Designing a minibinder against an insect protein phosphatase

The target was a protein phosphatase from Neoptera, possibly a single domain of it.

Target sequence: ISLVCFHFFRPECADTSQFQVEDGDVILLATDGVFDNVPDSLLLAELVRAQGSKDPMQLQLVANTIALMARTLAFDETYMSPFAIQARANGISTQGGKPDDITVLLAIVAL

Starting binder: MKKKLYVVFTNEDKKGGKIRVKEIKKIFKKIDPDLEVEVYSEYGKLEDDELIEDGKSLEEKIAKLIILR

Here is the predicted structure of the unmutated complex.
Amino acid sequence: ISLVCFHFFRPECADTSQFQVEDGDVILLATDGVFDNVPDSLLLAELVRAQGSKDPMQLQLVANTIALMARTLAFDETYMSPFAIQARANGISTQGGKPDDITVLLAIVAL
Amino acid sequence: MKKKLYVVFTNEDKKGGKIRVKEIKKIFKKIDPDLEVEVYSEYGKLEDDELIEDGKSLEEKIAKLIILR
């Protein structure tokens, strides 16, 4: 199982390389409220639950779980979130989650 | 044989907006134009003109894409 992380987004995709998806790919698109609060390892664990599924209800359950986890962690004032870790690496002393908009698009590719 | 993409959506945005399903499909087609995108709710497949909760700024808000292969 390979994790491919590709960071981009611009209106109209001016700076975005097109990326050919493959059968079985699980794709997560999300806002900073997810990535600032949920470590990649936890996101991967949830995405594995969607892998191989052709049931939209299972995908919806996984997406809802990611969103709930993000919200719970965002309001934890002592949690050393991915946001706080990055801020400290840049010299800003902070801790806790980062409340922000949480939007999750979860997709699976099937032939 | 076309690649199909089954998409689900959830939103905890406090300012909630409305966007049509076809706009979600456009986001995925920017990734791979050959995709045939189907968007689902808990009640089944959504049609292109149906509204969902996220607003027009969705494309501007997406921070990162992760693919599990």

All structures and binding outcomes described here were predicted by computation, and none was measured.

1. E12L raised predicted affinity. In this binder loop, glutamate had touched only target I102. Leucine kept the backbone hydrogen bond to that residue and also reached target A67, L68 and R71, suggesting that a nonpolar side chain suited this largely hydrophobic patch. The design became the parent for further mutations.

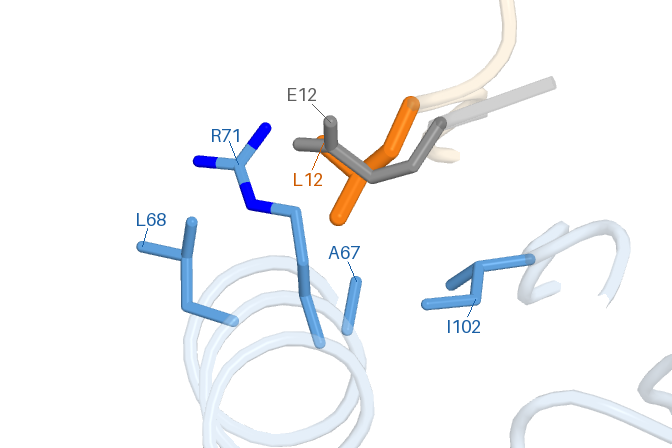
E12L beside target A67, L68, R71 and I102, with the old side chain gray, the new one orange and target residues blue. In every panel, a dashed line is a polar contact in that particular model; the text counts only contacts that most of the models share.

2. K64A, in the binder's third strand, left predicted affinity essentially unchanged. Alanine gave up a salt bridge to target D40 and contact with H7, but still touched F35 and made a backbone hydrogen bond to A30. The salt bridge appeared dispensable, and the parent was retained.

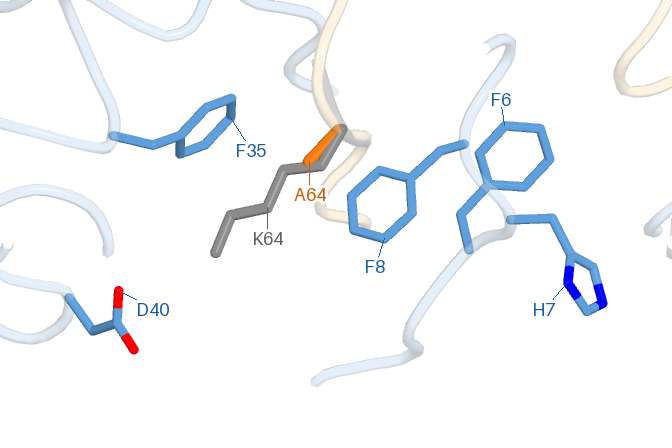
K64A with target H7, F35 and D40.

3. With L5A, predicted affinity rose sharply. Leucine in the first strand had rested against target A107 and V109, whereas alanine only grazed the surface. Binder F28 gained contact with target I27, and binder L35 with V109, so removing bulk may have let neighboring side chains settle closer. This design became the parent.

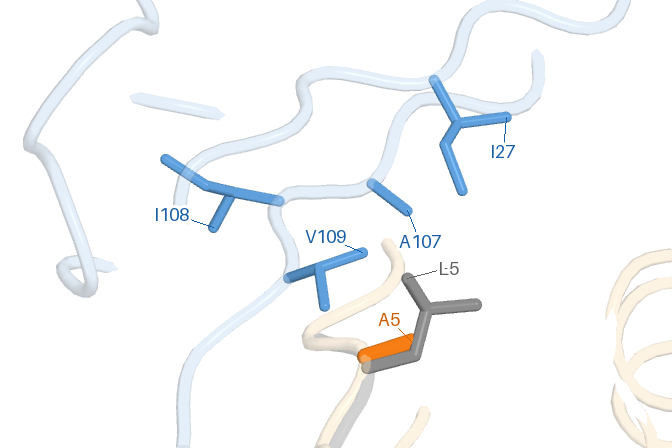
L5A with target I27, A107, I108 and V109.

4. L12Y+R69Y had a negative predicted effect and was discarded. Binder Y12 kept leucine's contacts. At the binder's C-terminus, Y69 lay against target S2 and V4, forfeiting arginine's salt bridges to E22 and D25 and its hydrogen bond to the Q20 backbone. Lost charge pairing was a plausible cause, although neither mutation was tested alone.

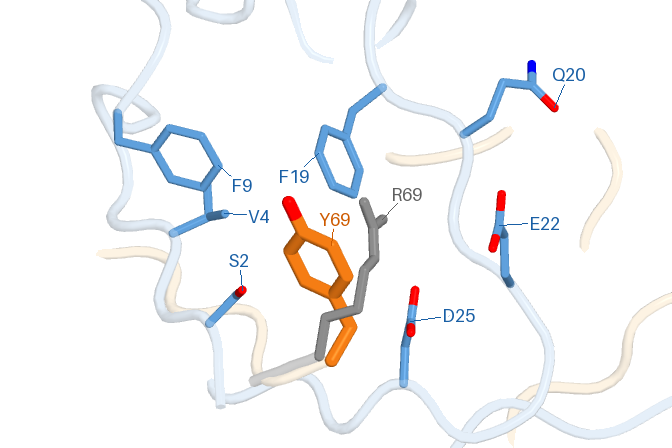
R69Y with target S2, V4, Q20, E22 and D25.

5. Predicted affinity fell steeply with F28A. From the binder's first helix, phenylalanine had covered target I27, L29, L105 and A107, while alanine made no lasting contact. The ring probably filled a hydrophobic site that a methyl group could not, and F28 was kept.

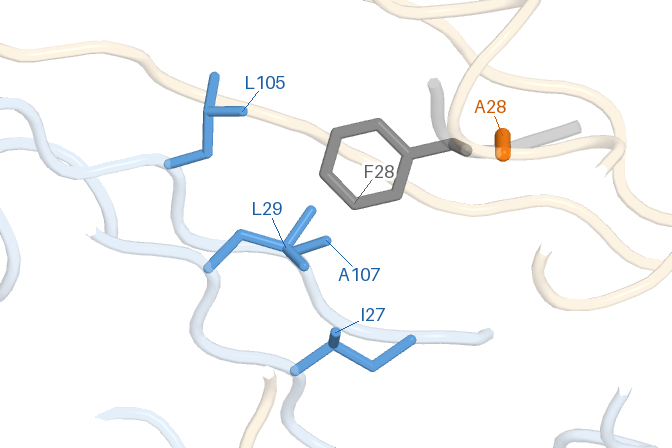
F28A with target I27, L29, L105 and A107.

6. For L68M, the predicted effect was neutral. Like leucine, methionine in the third strand nestled among target I1, L44, L47, V48 and Q51 and kept the backbone hydrogen bond to V26. A flexible nonpolar chain of similar size seemed to serve equally well, and the parent stood.

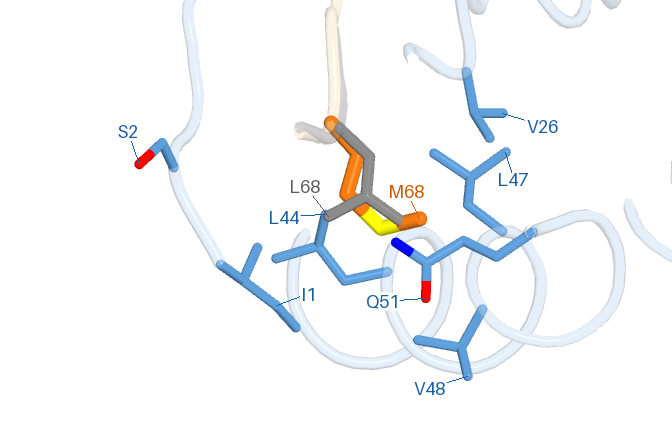
L68M with target I1, V26, L44, L47, V48 and Q51.

7. K4R+D32K lowered predicted affinity and was dropped. Binder R4 preserved the backbone hydrogen bond to target A110. In the loop after the first helix, K32 still touched target V21 but lost aspartate's hydrogen bond to its backbone, and binder K3 lost its hold on V21 too. The charge reversal may have unsettled this corner, though K4R could also have contributed.

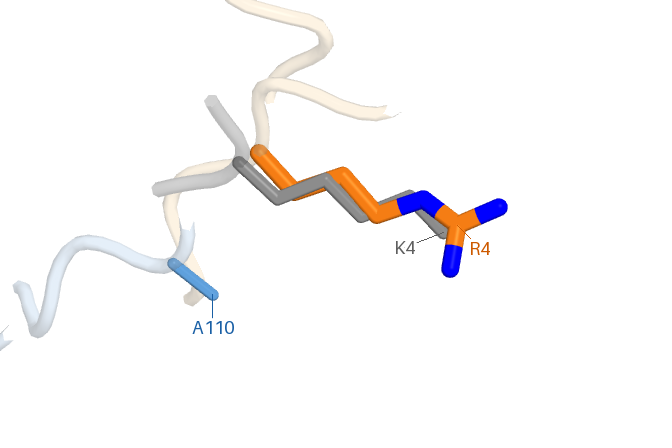
K4R beside target A110.

8. The predicted effect of L68N was negative. Asparagine retained the backbone bond to target V26, but of leucine's packing partners only L47 remained. A short polar amide was presumably a poor match for the greasy pocket that had accepted methionine, so leucine stayed.

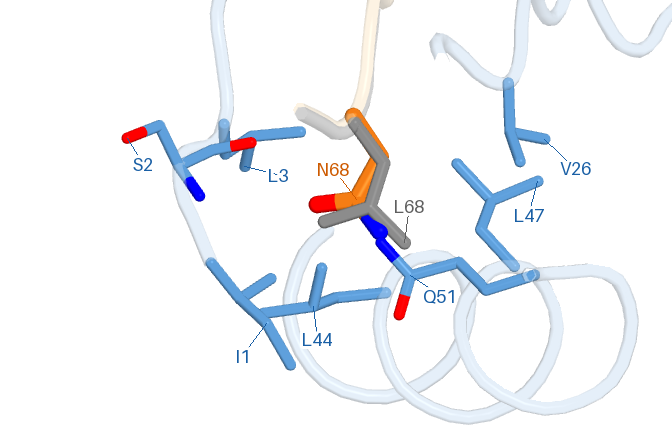
L68N with target I1, V26, L44, L47 and Q51.

9. Y6K+L58M had a positive predicted effect. In the first strand, lysine gave up tyrosine's packing against target I108, kept the backbone bond to it, and added a hydrogen bond to the K54 backbone. In the second helix, methionine touched target T103 and L105 as leucine had. The new bond may have helped, but the two contributions could not be separated. Both mutations were carried into the new parent.

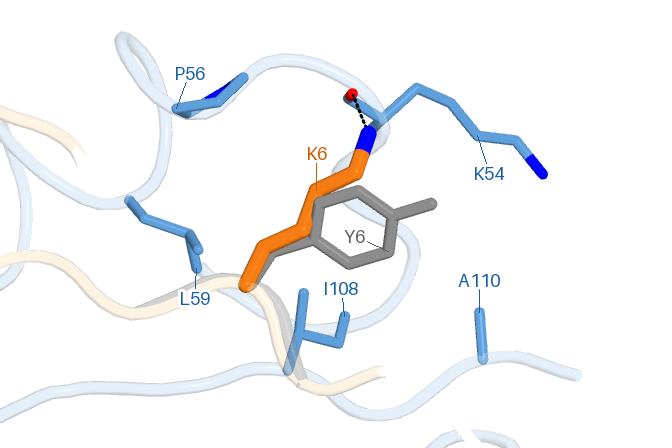
Y6K with target K54, P56, L59, I108 and A110.

10. Predicted affinity held steady with K2N+L68F. Binder position 2 only brushed target A110 and L111 with either side chain. Binder F68 lost target I1 but kept L44, L47, V48 and Q51, consistent with a pocket that accepted several large nonpolar shapes. Neither mutation was adopted.

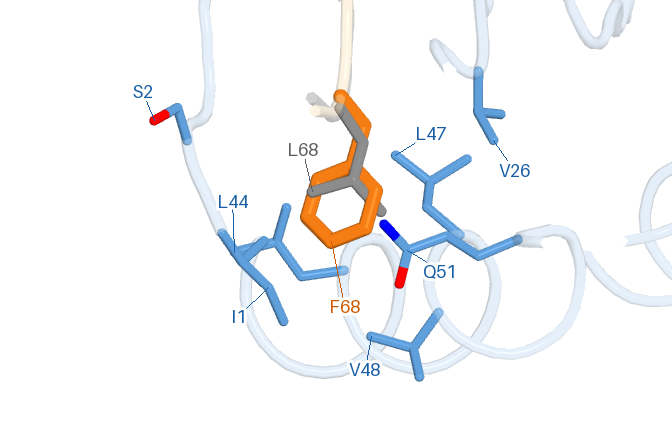
L68F with target I1, L44, L47, V48 and Q51.

11. V7F+D13L caused a large fall in predicted affinity, and the binder adopted a different pose. In the parent, first-strand V7 had touched target A107, and loop residue D13 had lain near the like-charged target D101. Now F7 made a backbone bond to target S17, and L13 touched T31. The bulky ring may not have fitted the original arrangement, but the pairing left the cause uncertain. Both mutations were rejected.

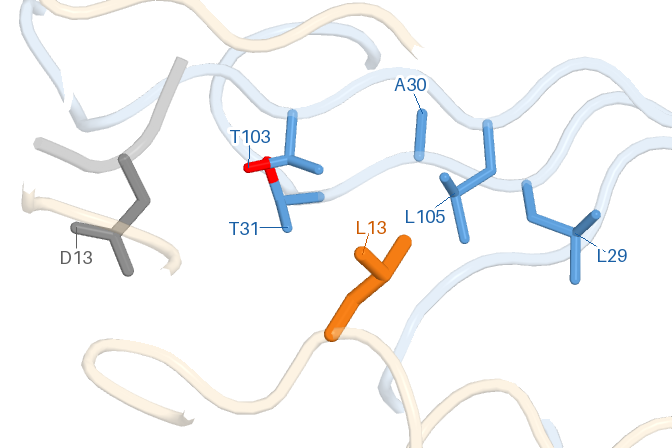
D13L with target L29, A30 and T31, the old binder laid onto the new pose.

12. Predicted affinity declined with V8Y+K64Y, so the parent remained. In the first strand, Y8 kept contact with target P56, L59 and Q60 but no longer packed against L106. Binder Y64 kept target F35 while losing H7 and the backbone bond to A30. Binder K6 and T10 also lost hydrogen bonds, to target K54 and Q60 respectively. Either ring might have strained the fit.

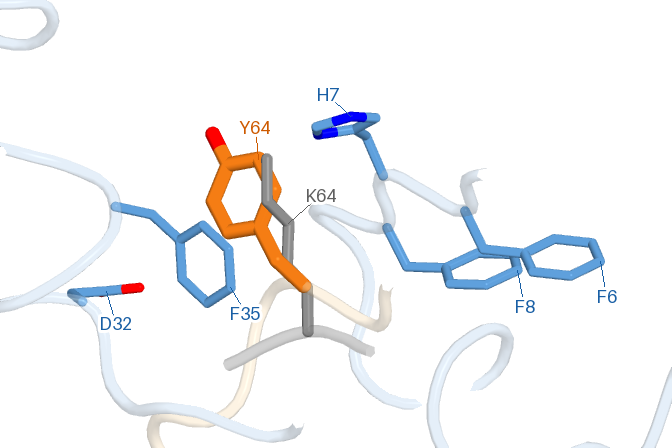
K64Y with target F6, H7, F8, D32 and F35.

13. V8F+K61R made no appreciable difference to predicted affinity and was not kept. Binder F8 made the same contacts as Y8 had, while R61, in a loop, preserved lysine's salt bridge to target D101. An aromatic ring at position 8 was therefore tolerable in this combination. The K6 bond to target K54 disappeared here too, casting doubt on its importance.

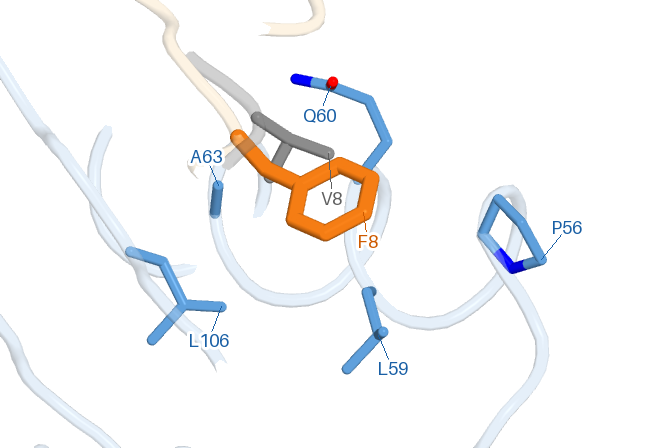
V8F with target P56, L59, Q60, A63 and L106.

14. F9T+Y40I had a strongly negative predicted effect and was discarded. In the first strand, T9 kept the backbone's hydrogen bond to target Q60 and touched L105. In the second, I40 still met target P56, although binder V8 no longer did. These modest shifts hardly explained so large a fall; the lost rings may have supported the binder's own fold.

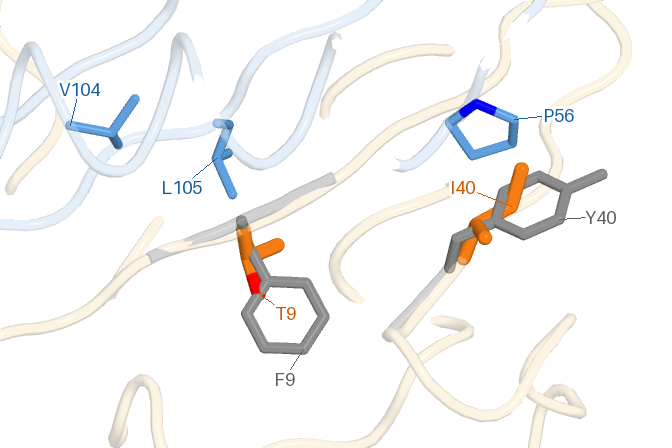
F9T+Y40I with target P56, V104 and L105.

15. I24V was neutral for predicted affinity. Both side chains in the first helix only skimmed target L105, so trimming a methyl group probably removed little from the interface. The parent was unchanged.

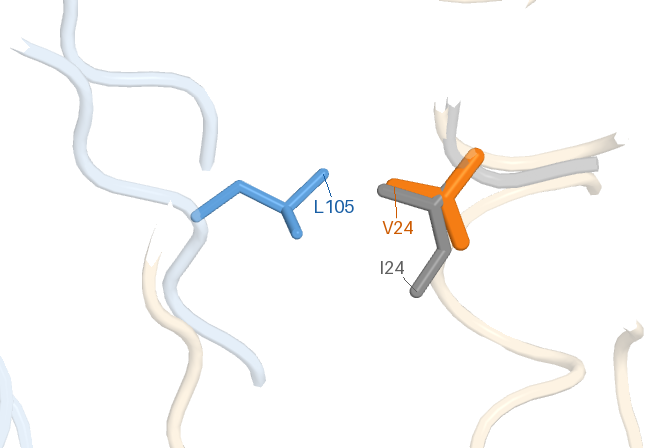
I24V near target L105.

16. With L12F, predicted affinity stayed about level. Phenylalanine kept leucine's contacts with target A67, R71 and I102 and also reached target L68. The patch seemed to welcome a nonpolar group without rewarding extra size, and leucine was retained.

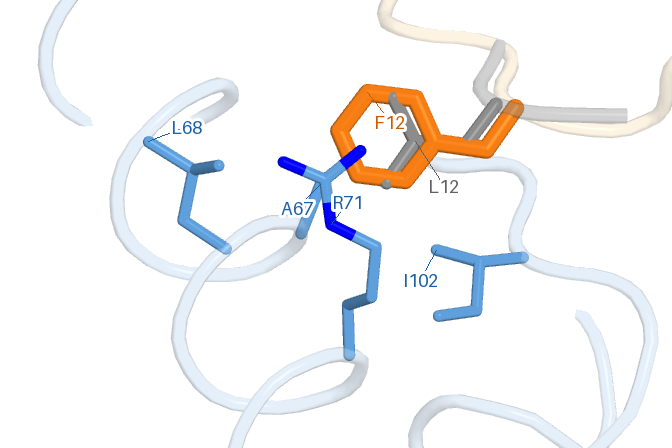
L12F with target A67, L68, R71 and I102.

17. T10I sent predicted affinity sharply down and changed the pose. Threonine in the first strand had hydrogen-bonded to target Q60 and N64 and paired its backbone with V104. Isoleucine instead lay against target F8, I27 and L29, with backbone bonds to L28 and A30. Threonine's hydroxyl, which isoleucine lacks, probably helped hold the strand in place, and T10 was kept.

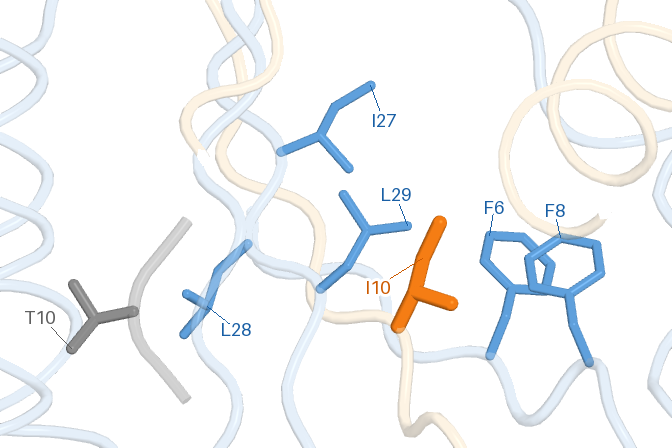
T10I with target F8, I27, L28 and L29, the old binder laid onto the new pose.

18. Predicted affinity dropped heavily with D32A+Y40A, which was also rejected. Binder A32 scarcely reached target V21, and both it and binder K3 lacked the parent's hydrogen bonds to that backbone. Binder A40 still touched target P56. The result echoed earlier losses involving positions 32 and 40, but neither position had been changed alone.

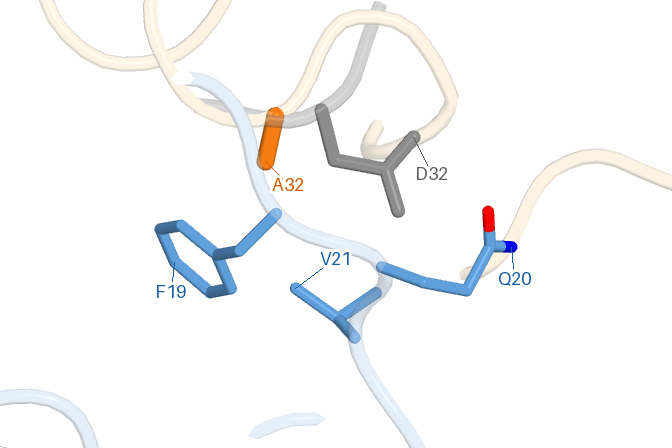
D32A with target F19, Q20 and V21.

The best design was the ninth, carrying L5A+Y6K+E12L+L58M. Its predicted affinity was far above that of the starting binder, and its interface was modelled with confidence.

Final binder: MKKKAKVVFTNLDKKGGKIRVKEIKKIFKKIDPDLEVEVYSEYGKLEDDELIEDGKSMEEKIAKLIILR

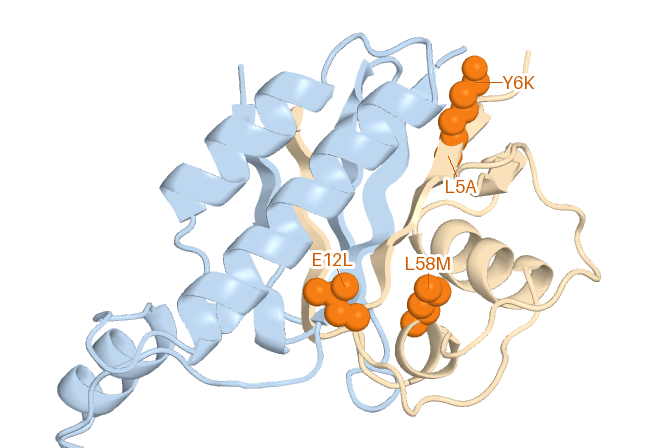
The final complex, with the target pale blue, the binder pale orange and the side chains that differ from the start as orange spheres.

Overall, the predictions favored a binder whose first and third strands paired backbone to backbone with the target's strands. Single mutations supported a large hydrophobic side chain at binder position 28, facing target I27, L29, L105 and A107, and threonine at 10, facing target Q60 and N64. They also favored a small residue at binder position 5, leucine or phenylalanine at 12, and a sizeable nonpolar residue at 68 for the pocket around target L44, L47 and V48. Binder positions 24 and 64 tolerated smaller side chains.

Paired mutations gave less certain support for adopting binder K6 and M58 together, and for keeping V7, F9, D13, D32, Y40 and the salt-bridging R69. The changes most clearly disfavored by the predictions were stripping the ring from binder position 28, replacing threonine with isoleucine at 10, and putting a short polar side chain at 68.